The site on this actinomycete acyl carrier protein posed a problem of mixed chemistry. Its largely helical surface put exposed leucines and an alanine right beside two glutamates and an arginine, so a binder had to cover nonpolar groups without stranding the neighbouring charges. Every structure and binding outcome described here was computed, and none was measured.

The target sequence was: MTSPHTVEHTVLTVLSQILATTADDLRANPVLANYEWDSYSSLEALAQLESDLGIRFDLRAFNAASTVDDVIALAA

The starting binder, a 116-residue nanobody, was: EVQLVESGGGLVQAGGSLGLSCSASGLTVPIAIMGWYRQAPGKQREFVARIFGSGRTIYADTVKGRFTISRDNAKNTVYLQMNSLKPEDTAVYYCSSLTEEFEEYWGQGTLVTVSS

Co-folded model of the target and the binder:
Amino acid sequence: MTSPHTVEHTVLTVLSQILATTADDLRANPVLANYEWDSYSSLEALAQLESDLGIRFDLRAFNAASTVDDVIALAA
Amino acid sequence: EVQLVESGGGLVQAGGSLGLSCSASGLTVPIAIMGWYRQAPGKQREFVARIFGSGRTIYADTVKGRFTISRDNAKNTVYLQMNSLKPEDTAVYYCSSLTEEFEEYWGQGTLVTVSS
Repeated sequence: MTSPHTVEHTVLTVLSQILATTADDLRANPVLANYEWDSYSSLEALAQLESDLGIRFDLRAFNAASTVDDVIALAA
Repeated sequence: EVQLVESGGGLVQAGGSLGLSCSASGLTVPIAIMGWYRQAPGKQREFVARIFGSGRTIYADTVKGRFTISRDNAKNTVYLQMNSLKPEDTAVYYCSSLTEEFEEYWGQGTLVTVSS
């Protein structure tokens, strides 16, 4: 069972690694388009998050995510 | 039509090794991620390993150090080398691909049976 804190922490950790930034920066600037968020990086994030959280994303919904908060909500 | 075909399954004794392969055909867009999942009788399908076009890999904790995933991008083929096999590795192994357009394809599976 994954708590909301664990989901948010995991998402921020994965996204910061893939986008070469920090969790604090992502909190302050959550619009993914401000970073190198393309099909490759988003698929990497999807695959890593599925592994870390033990979940399966809706692919269409994940592809449509535009903010960090969208990704957190899909992971919950 | 995209098709994924697994091969290499069979019966092997515990402690043994087995190599699986999976070839994708009919693709119209590049494959970003290829991977392996498995499903034991009466259980949910579970993640085994994934490999990106870059060669970066992700493994389930239960197989780390024993299984190795690799891919040949020119042939759209993914491999799974399974060493130190245990009876709990017995399952139908499914190949998957996830394209750059977020399209997911699955093979029909190949049975691996590990006897004690």

Residues are numbered sequentially along each chain, with no antibody numbering scheme. In the starting model, binder I33 in CDR1 and L98 and F102 in CDR3 gathered around target L43, while F52 and I58 in CDR2 lay over target A47. Three salt bridges joined binder R50 to target E50, binder R56 to target E44, and binder E104 to target R56. Each mutant was made from the best design so far, the template, and compared with it.

## Position 33 to serine

With I33S, predicted binding went down sharply. The CDR1 isoleucine had rested against target L43, and with serine there the complex could not be modelled with confidence. A small hydroxyl side chain offers a leucine little nonpolar surface, which probably explained the loss. The template was unchanged.

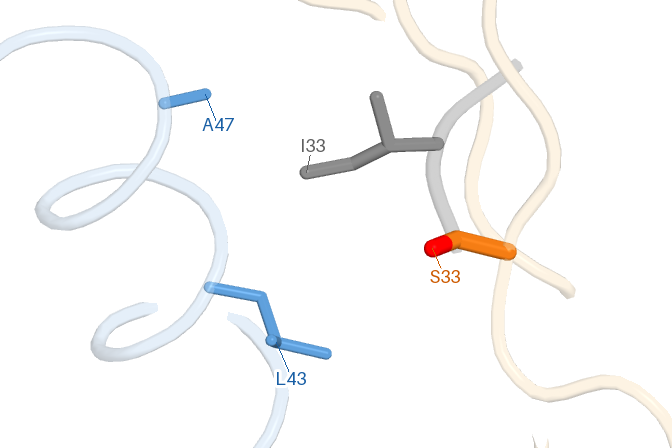
I33S is shown near target L43 and A47, with the old side chain in gray, the new one in orange and the target's residues in blue. Here and below, any dashes link polar atoms that lie close in one sampled model; the description keeps to bonds found in a majority of the models.

## Positions 50 and 99

Applied to this binder, R50Y+T99V was predicted to be detrimental. In CDR2, tyrosine kept the arginine's contact with target A47 and escaped the repulsion from nearby target R56, but reduced the salt bridge with target E50 to a hydrogen bond. Position 99 in CDR3 only grazed target L43, as either threonine or valine.

Binder F47 gained a contact with target S51, while binder I58 lost target A47 and binder E104 lost target L59. The missing ion pair was a plausible cause, although the two mutations were never separated. Neither was kept.

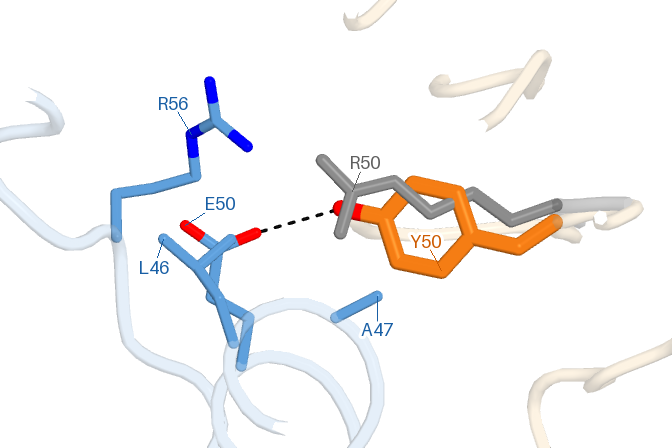
R50Y is shown with target L46, A47, E50 and R56.

## Position 52 to tyrosine

The F52Y mutant had a far lower predicted affinity than the template. The CDR2 phenylalanine had lain against target E44 and A47, and adding one hydroxyl left no reliable binding pose. The ring may already have filled the available room, leaving none for an extra polar group. Phenylalanine stayed.

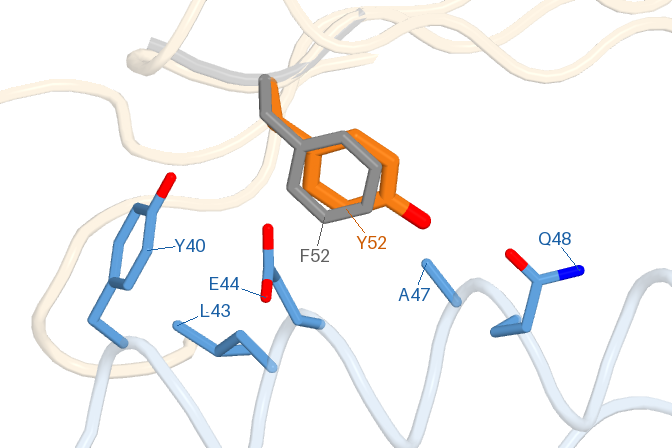
F52Y, laid onto the earlier design's pose, is shown with target Y40, L43, E44, A47 and Q48.

## Position 52 to leucine

For F52L, the modelled strength of binding grew greatly. Leucine still packed against target E44 but gave up A47 in this model, and binder F102 lost its contact with target S42, so added contacts could not account for the gain. Perhaps a smaller, flexible nonpolar side chain settled against the helix more easily than a rigid ring. This mutant became the template.

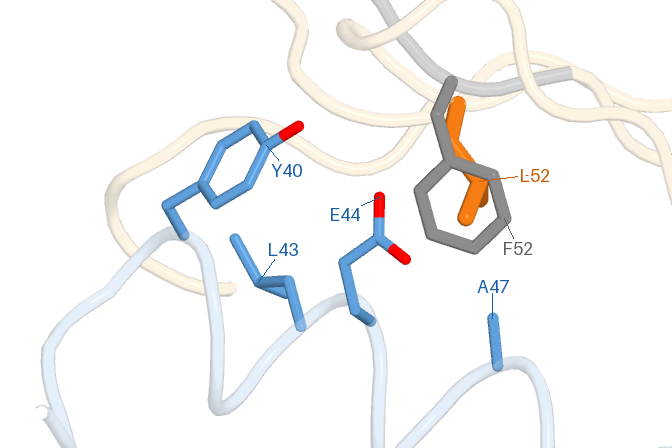
F52L is shown with target Y40, L43, E44 and A47.

## Position 58 to glutamate

Against the template, I58E lost heavily on predicted affinity. The CDR2 isoleucine had covered target A47 and Q48, whereas the glutamate mutant had no dependable pose. A carboxylate is costly to take out of water, and this one would have sat on a helix already bearing target E44 and E50. The mutation was dropped.

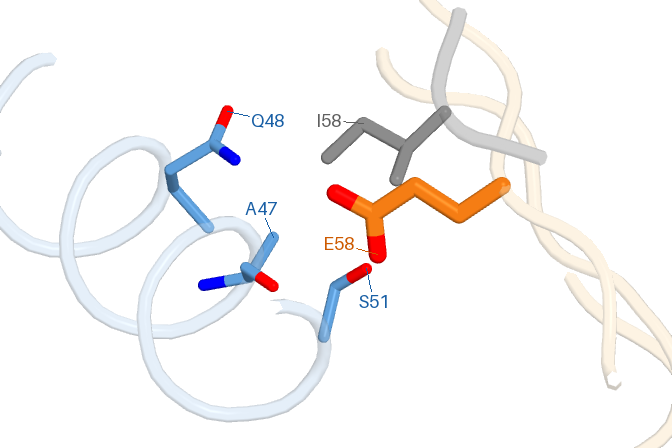
I58E is shown with target A47, Q48 and S51.

## Positions 52 and 98

L52P+L98N was expected to bind much more weakly than the template. Binder L52 had touched target E44, and L98 in CDR3 had spanned target L43 and L59; the double mutant could not be placed convincingly. Proline could have distorted CDR2, and asparagine would have put a polar amide against two leucines. Either might have been enough, and both were discarded.

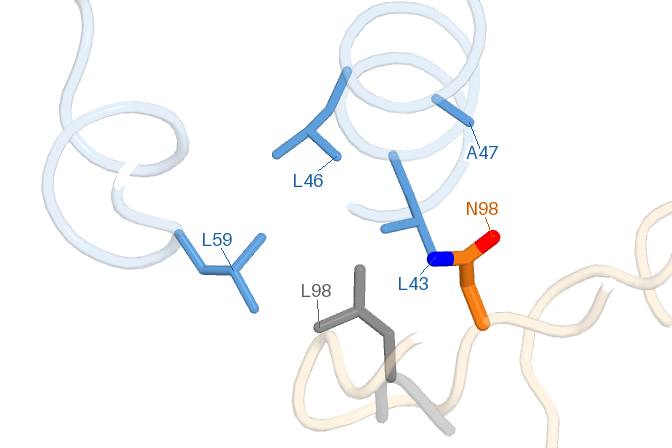
L98N is shown with target L43, L46, A47 and L59.

## Position 33 to tryptophan

With I33W, computed binding fell steeply. The isoleucine's contact with target L43 gave way to a model with no trustworthy interface. Since serine had also fared badly, this position seemed to need a nonpolar side chain of about the right size, and the indole was probably too bulky. The template kept I33.

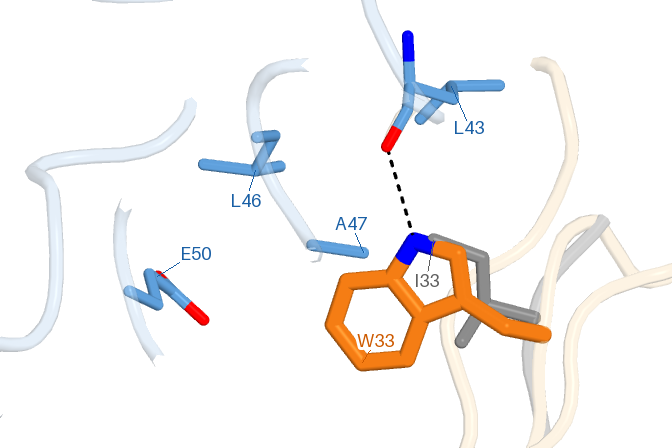
I33W is shown with target L43, L46, A47 and E50.

## Positions 52 and 100

The L52I+E100R pair was predicted to be severely detrimental. Binder L52 had packed against target E44, while E100 in CDR3 had only skimmed target S39 and L43. No well-defined complex emerged for the mutant. Isoleucine branches closer to the backbone than leucine, and arginine adds length and reverses the charge, but I could not tell which mattered. Neither was carried forward.

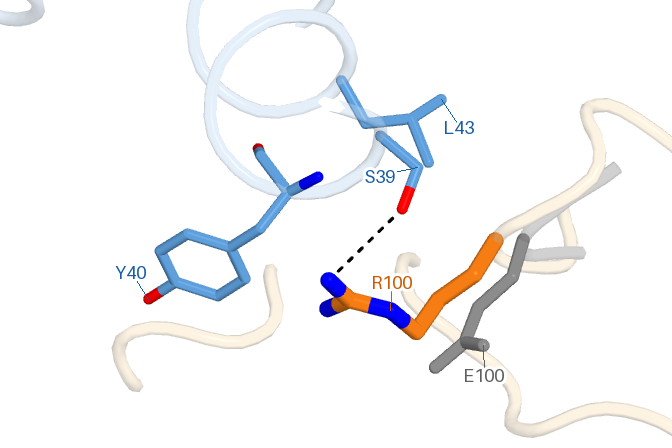
E100R is shown with target S39, Y40 and L43.

## Position 104 to isoleucine

The E104I mutant fell far below the template in predicted affinity. This CDR3 glutamate had formed a salt bridge with target R56 and leaned on target L59, and without it the pose was uncertain. Isoleucine might have suited the leucine, but it could not pair with the arginine, which also lay near the positive charge of binder R50. The acid was retained.

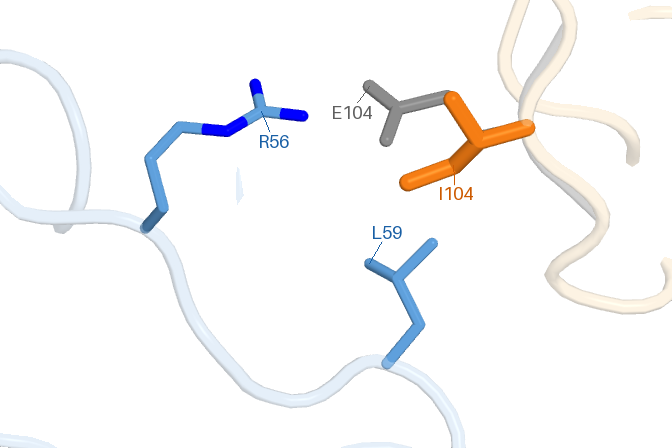
E104I, laid onto the earlier design's pose, is shown with target R56 and L59.

## Positions 58 and 100

For I58L+E100S, the predicted strength of binding grew. Leucine covered target A47 and Q48 just as isoleucine had. Serine kept the light touch on target S39 and L43 and added another on target Y40, while binder F102 exchanged target L46 for F62.

Leucine may have fitted the helix better, or removing a charge from the interface rim may have eased the approach to an acidic target. The contacts did not decide between these readings, and both mutations entered the template together.

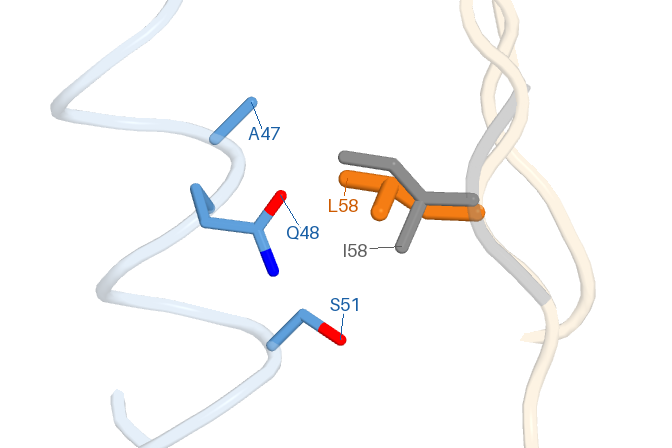
I58L is shown with target A47, Q48 and S51.

## Position 101 to aspartate

Against the template, E101D roughly tied on predicted affinity. Neither acid made a lasting contact with the target from this CDR3 position, so shortening the side chain while keeping its charge presumably changed little. Binder F102 slipped off target F62 at no evident cost. The template kept E101.

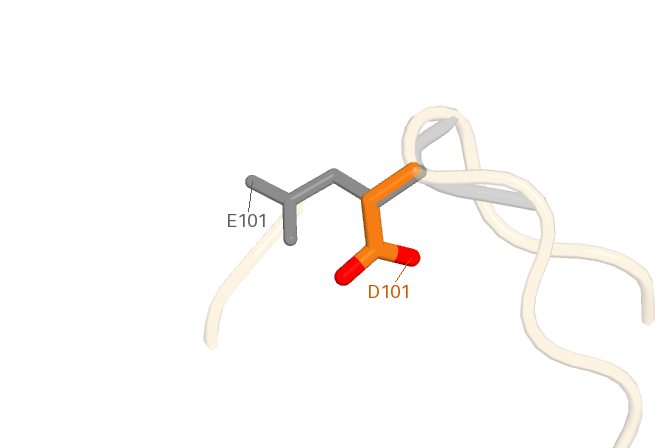
E101D is shown with no target residue close enough to be drawn.

## Position 52 to glutamine

L52Q was expected to lose badly to the template on binding. In this background the leucine touched both target E44 and A47, and replacing it left no credible pose. Glutamine is broadly similar in size but polar, which suggested that the position needed nonpolar character as well as a suitable shape. Leucine stayed.

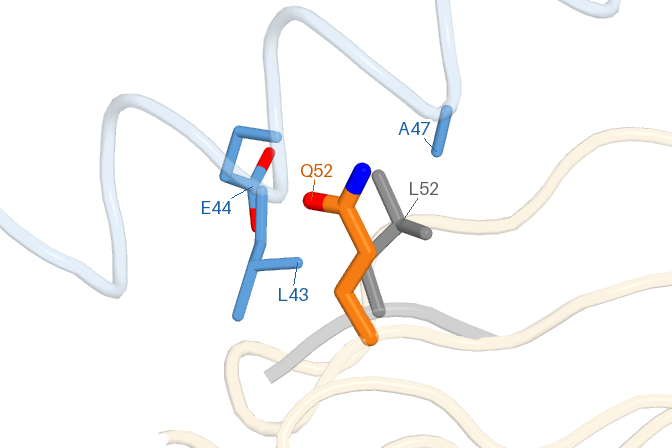
L52Q, laid onto the earlier design's pose, is shown with target L43, E44 and A47.

## Position 57 to isoleucine

With T57I, predicted binding stayed about where it was. Although flanked in CDR2 by the interface residues R56 and L58, position 57 made no consistent target contact before or after, so the added nonpolar surface apparently had nothing to cover. The contact between binder F102 and target F62 again disappeared. The mutation was not adopted.

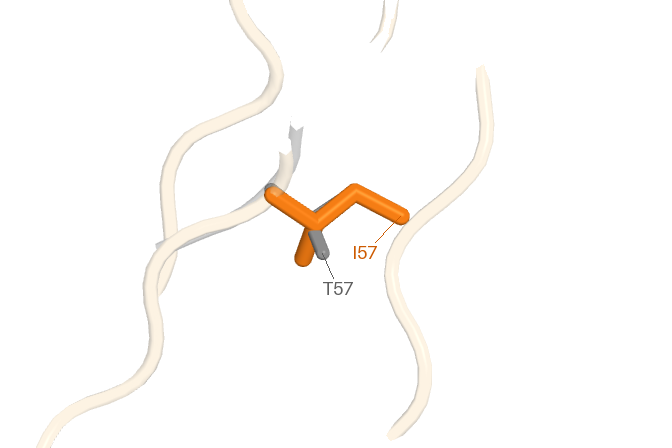
T57I is shown with no target residue near enough to be drawn.

## Position 98 to isoleucine

Applied to the template, L98I was predicted to be beneficial. Isoleucine spanned target L43 and L59 as leucine had, and binder F102 once more let go of target F62. The contacts did not explain the improvement, though branching nearer the backbone may have steadied CDR3 or fitted the two leucines more closely. This mutant became the template.

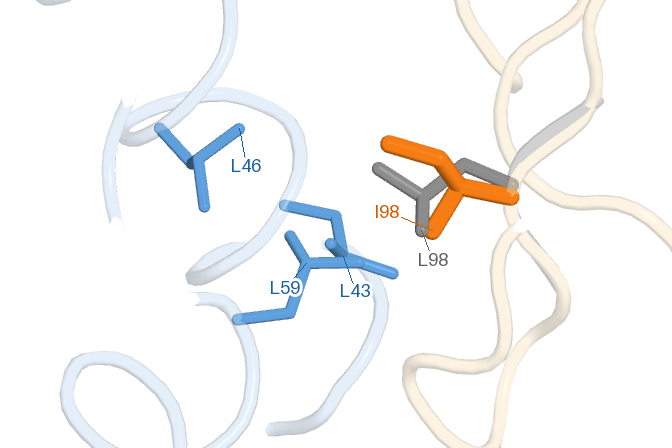
L98I is shown with target L43, L46 and L59.

## Positions 33 and 52

The I33L+L52F mutant had a much lower computed affinity than the template. Residue 33 shifted from target L43 to A47, while phenylalanine touched target E44 and A47 as leucine had. Binder R50 gained packing on target A47 and binder R56 on target E44, but binder S54 lost its hydrogen bond to that glutamate.

The result agreed with the earlier preference for leucine over phenylalanine at 52, although uncovering target L43 could also have contributed. Both mutations were rejected.

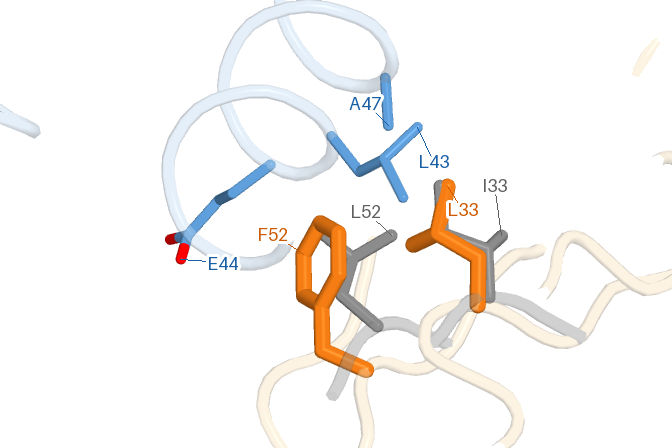
L52F and I33L are shown with target L43, E44 and A47.

## Positions 58 and 102

For L58N+F102E, the modelled strength of binding shrank drastically. Binder L58 had covered target A47 and Q48, and the CDR3 ring of F102 had lain across target S39, L43 and N63. The mutant had no settled pose. Putting an amide and a carboxylate in their place probably spoiled the nonpolar packing, but their separate costs were unknown. The template stood.

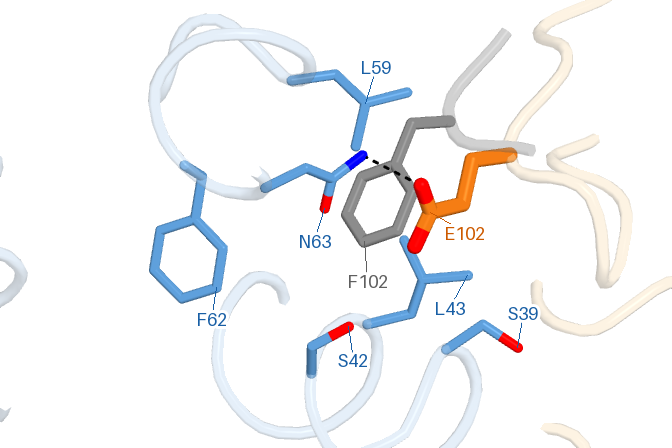
F102E is shown with target S39, S42, L43, L59, F62 and N63.

## What the target wanted

The best design carried F52L+I58L+L98I+E100S. It had a confidently modelled interface and was predicted to bind far better than the starting nanobody.

Its sequence was: EVQLVESGGGLVQAGGSLGLSCSASGLTVPIAIMGWYRQAPGKQREFVARILGSGRTLYADTVKGRFTISRDNAKNTVYLQMNSLKPEDTAVYYCSSITSEFEEYWGQGTLVTVSS

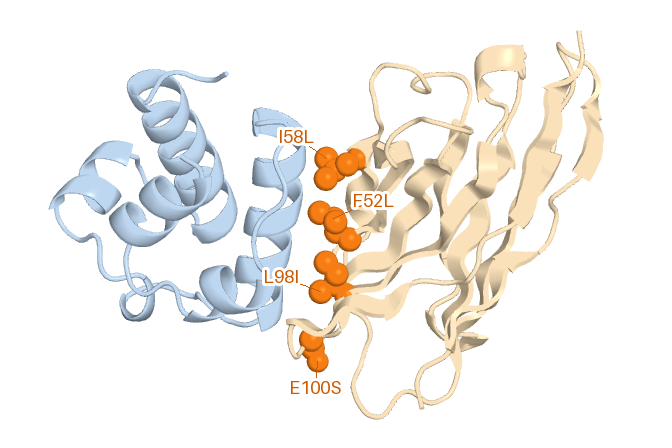
The whole final complex is shown with the target in pale blue, the binder in pale orange and the side chains that differ from the start as orange spheres.

The predictions favored a closely fitted nonpolar cover for target L43, built from binder I33, I98 and F102, with I98 also reaching target L59. Over target A47 they favored aliphatic side chains, with leucine clearly preferred at binder 52 and adopted at 58. At the rim, binder A32 and S100 rested against target Y40, though serine's benefit was never isolated.

Around that core, the favored design answered each target charge. Binder R50 paired with target E50, binder R56 and S54 held target E44, and binder E104 paired with target R56, supported by a hydrogen bond from framework Y37.

The predictions argued against polar or charged replacements at binder 33, 52, 58, 98 and 102, with the evidence for the last two coming from double mutants. They also disfavored bulky rings at 33 and 52, and giving up the salt bridge at 104 or, less certainly, at 50. The mutations tried at 57 and 101, away from the target, made little difference. Predicted gains came from modest reshaping of side chains already at the interface, with the ion pairs left intact.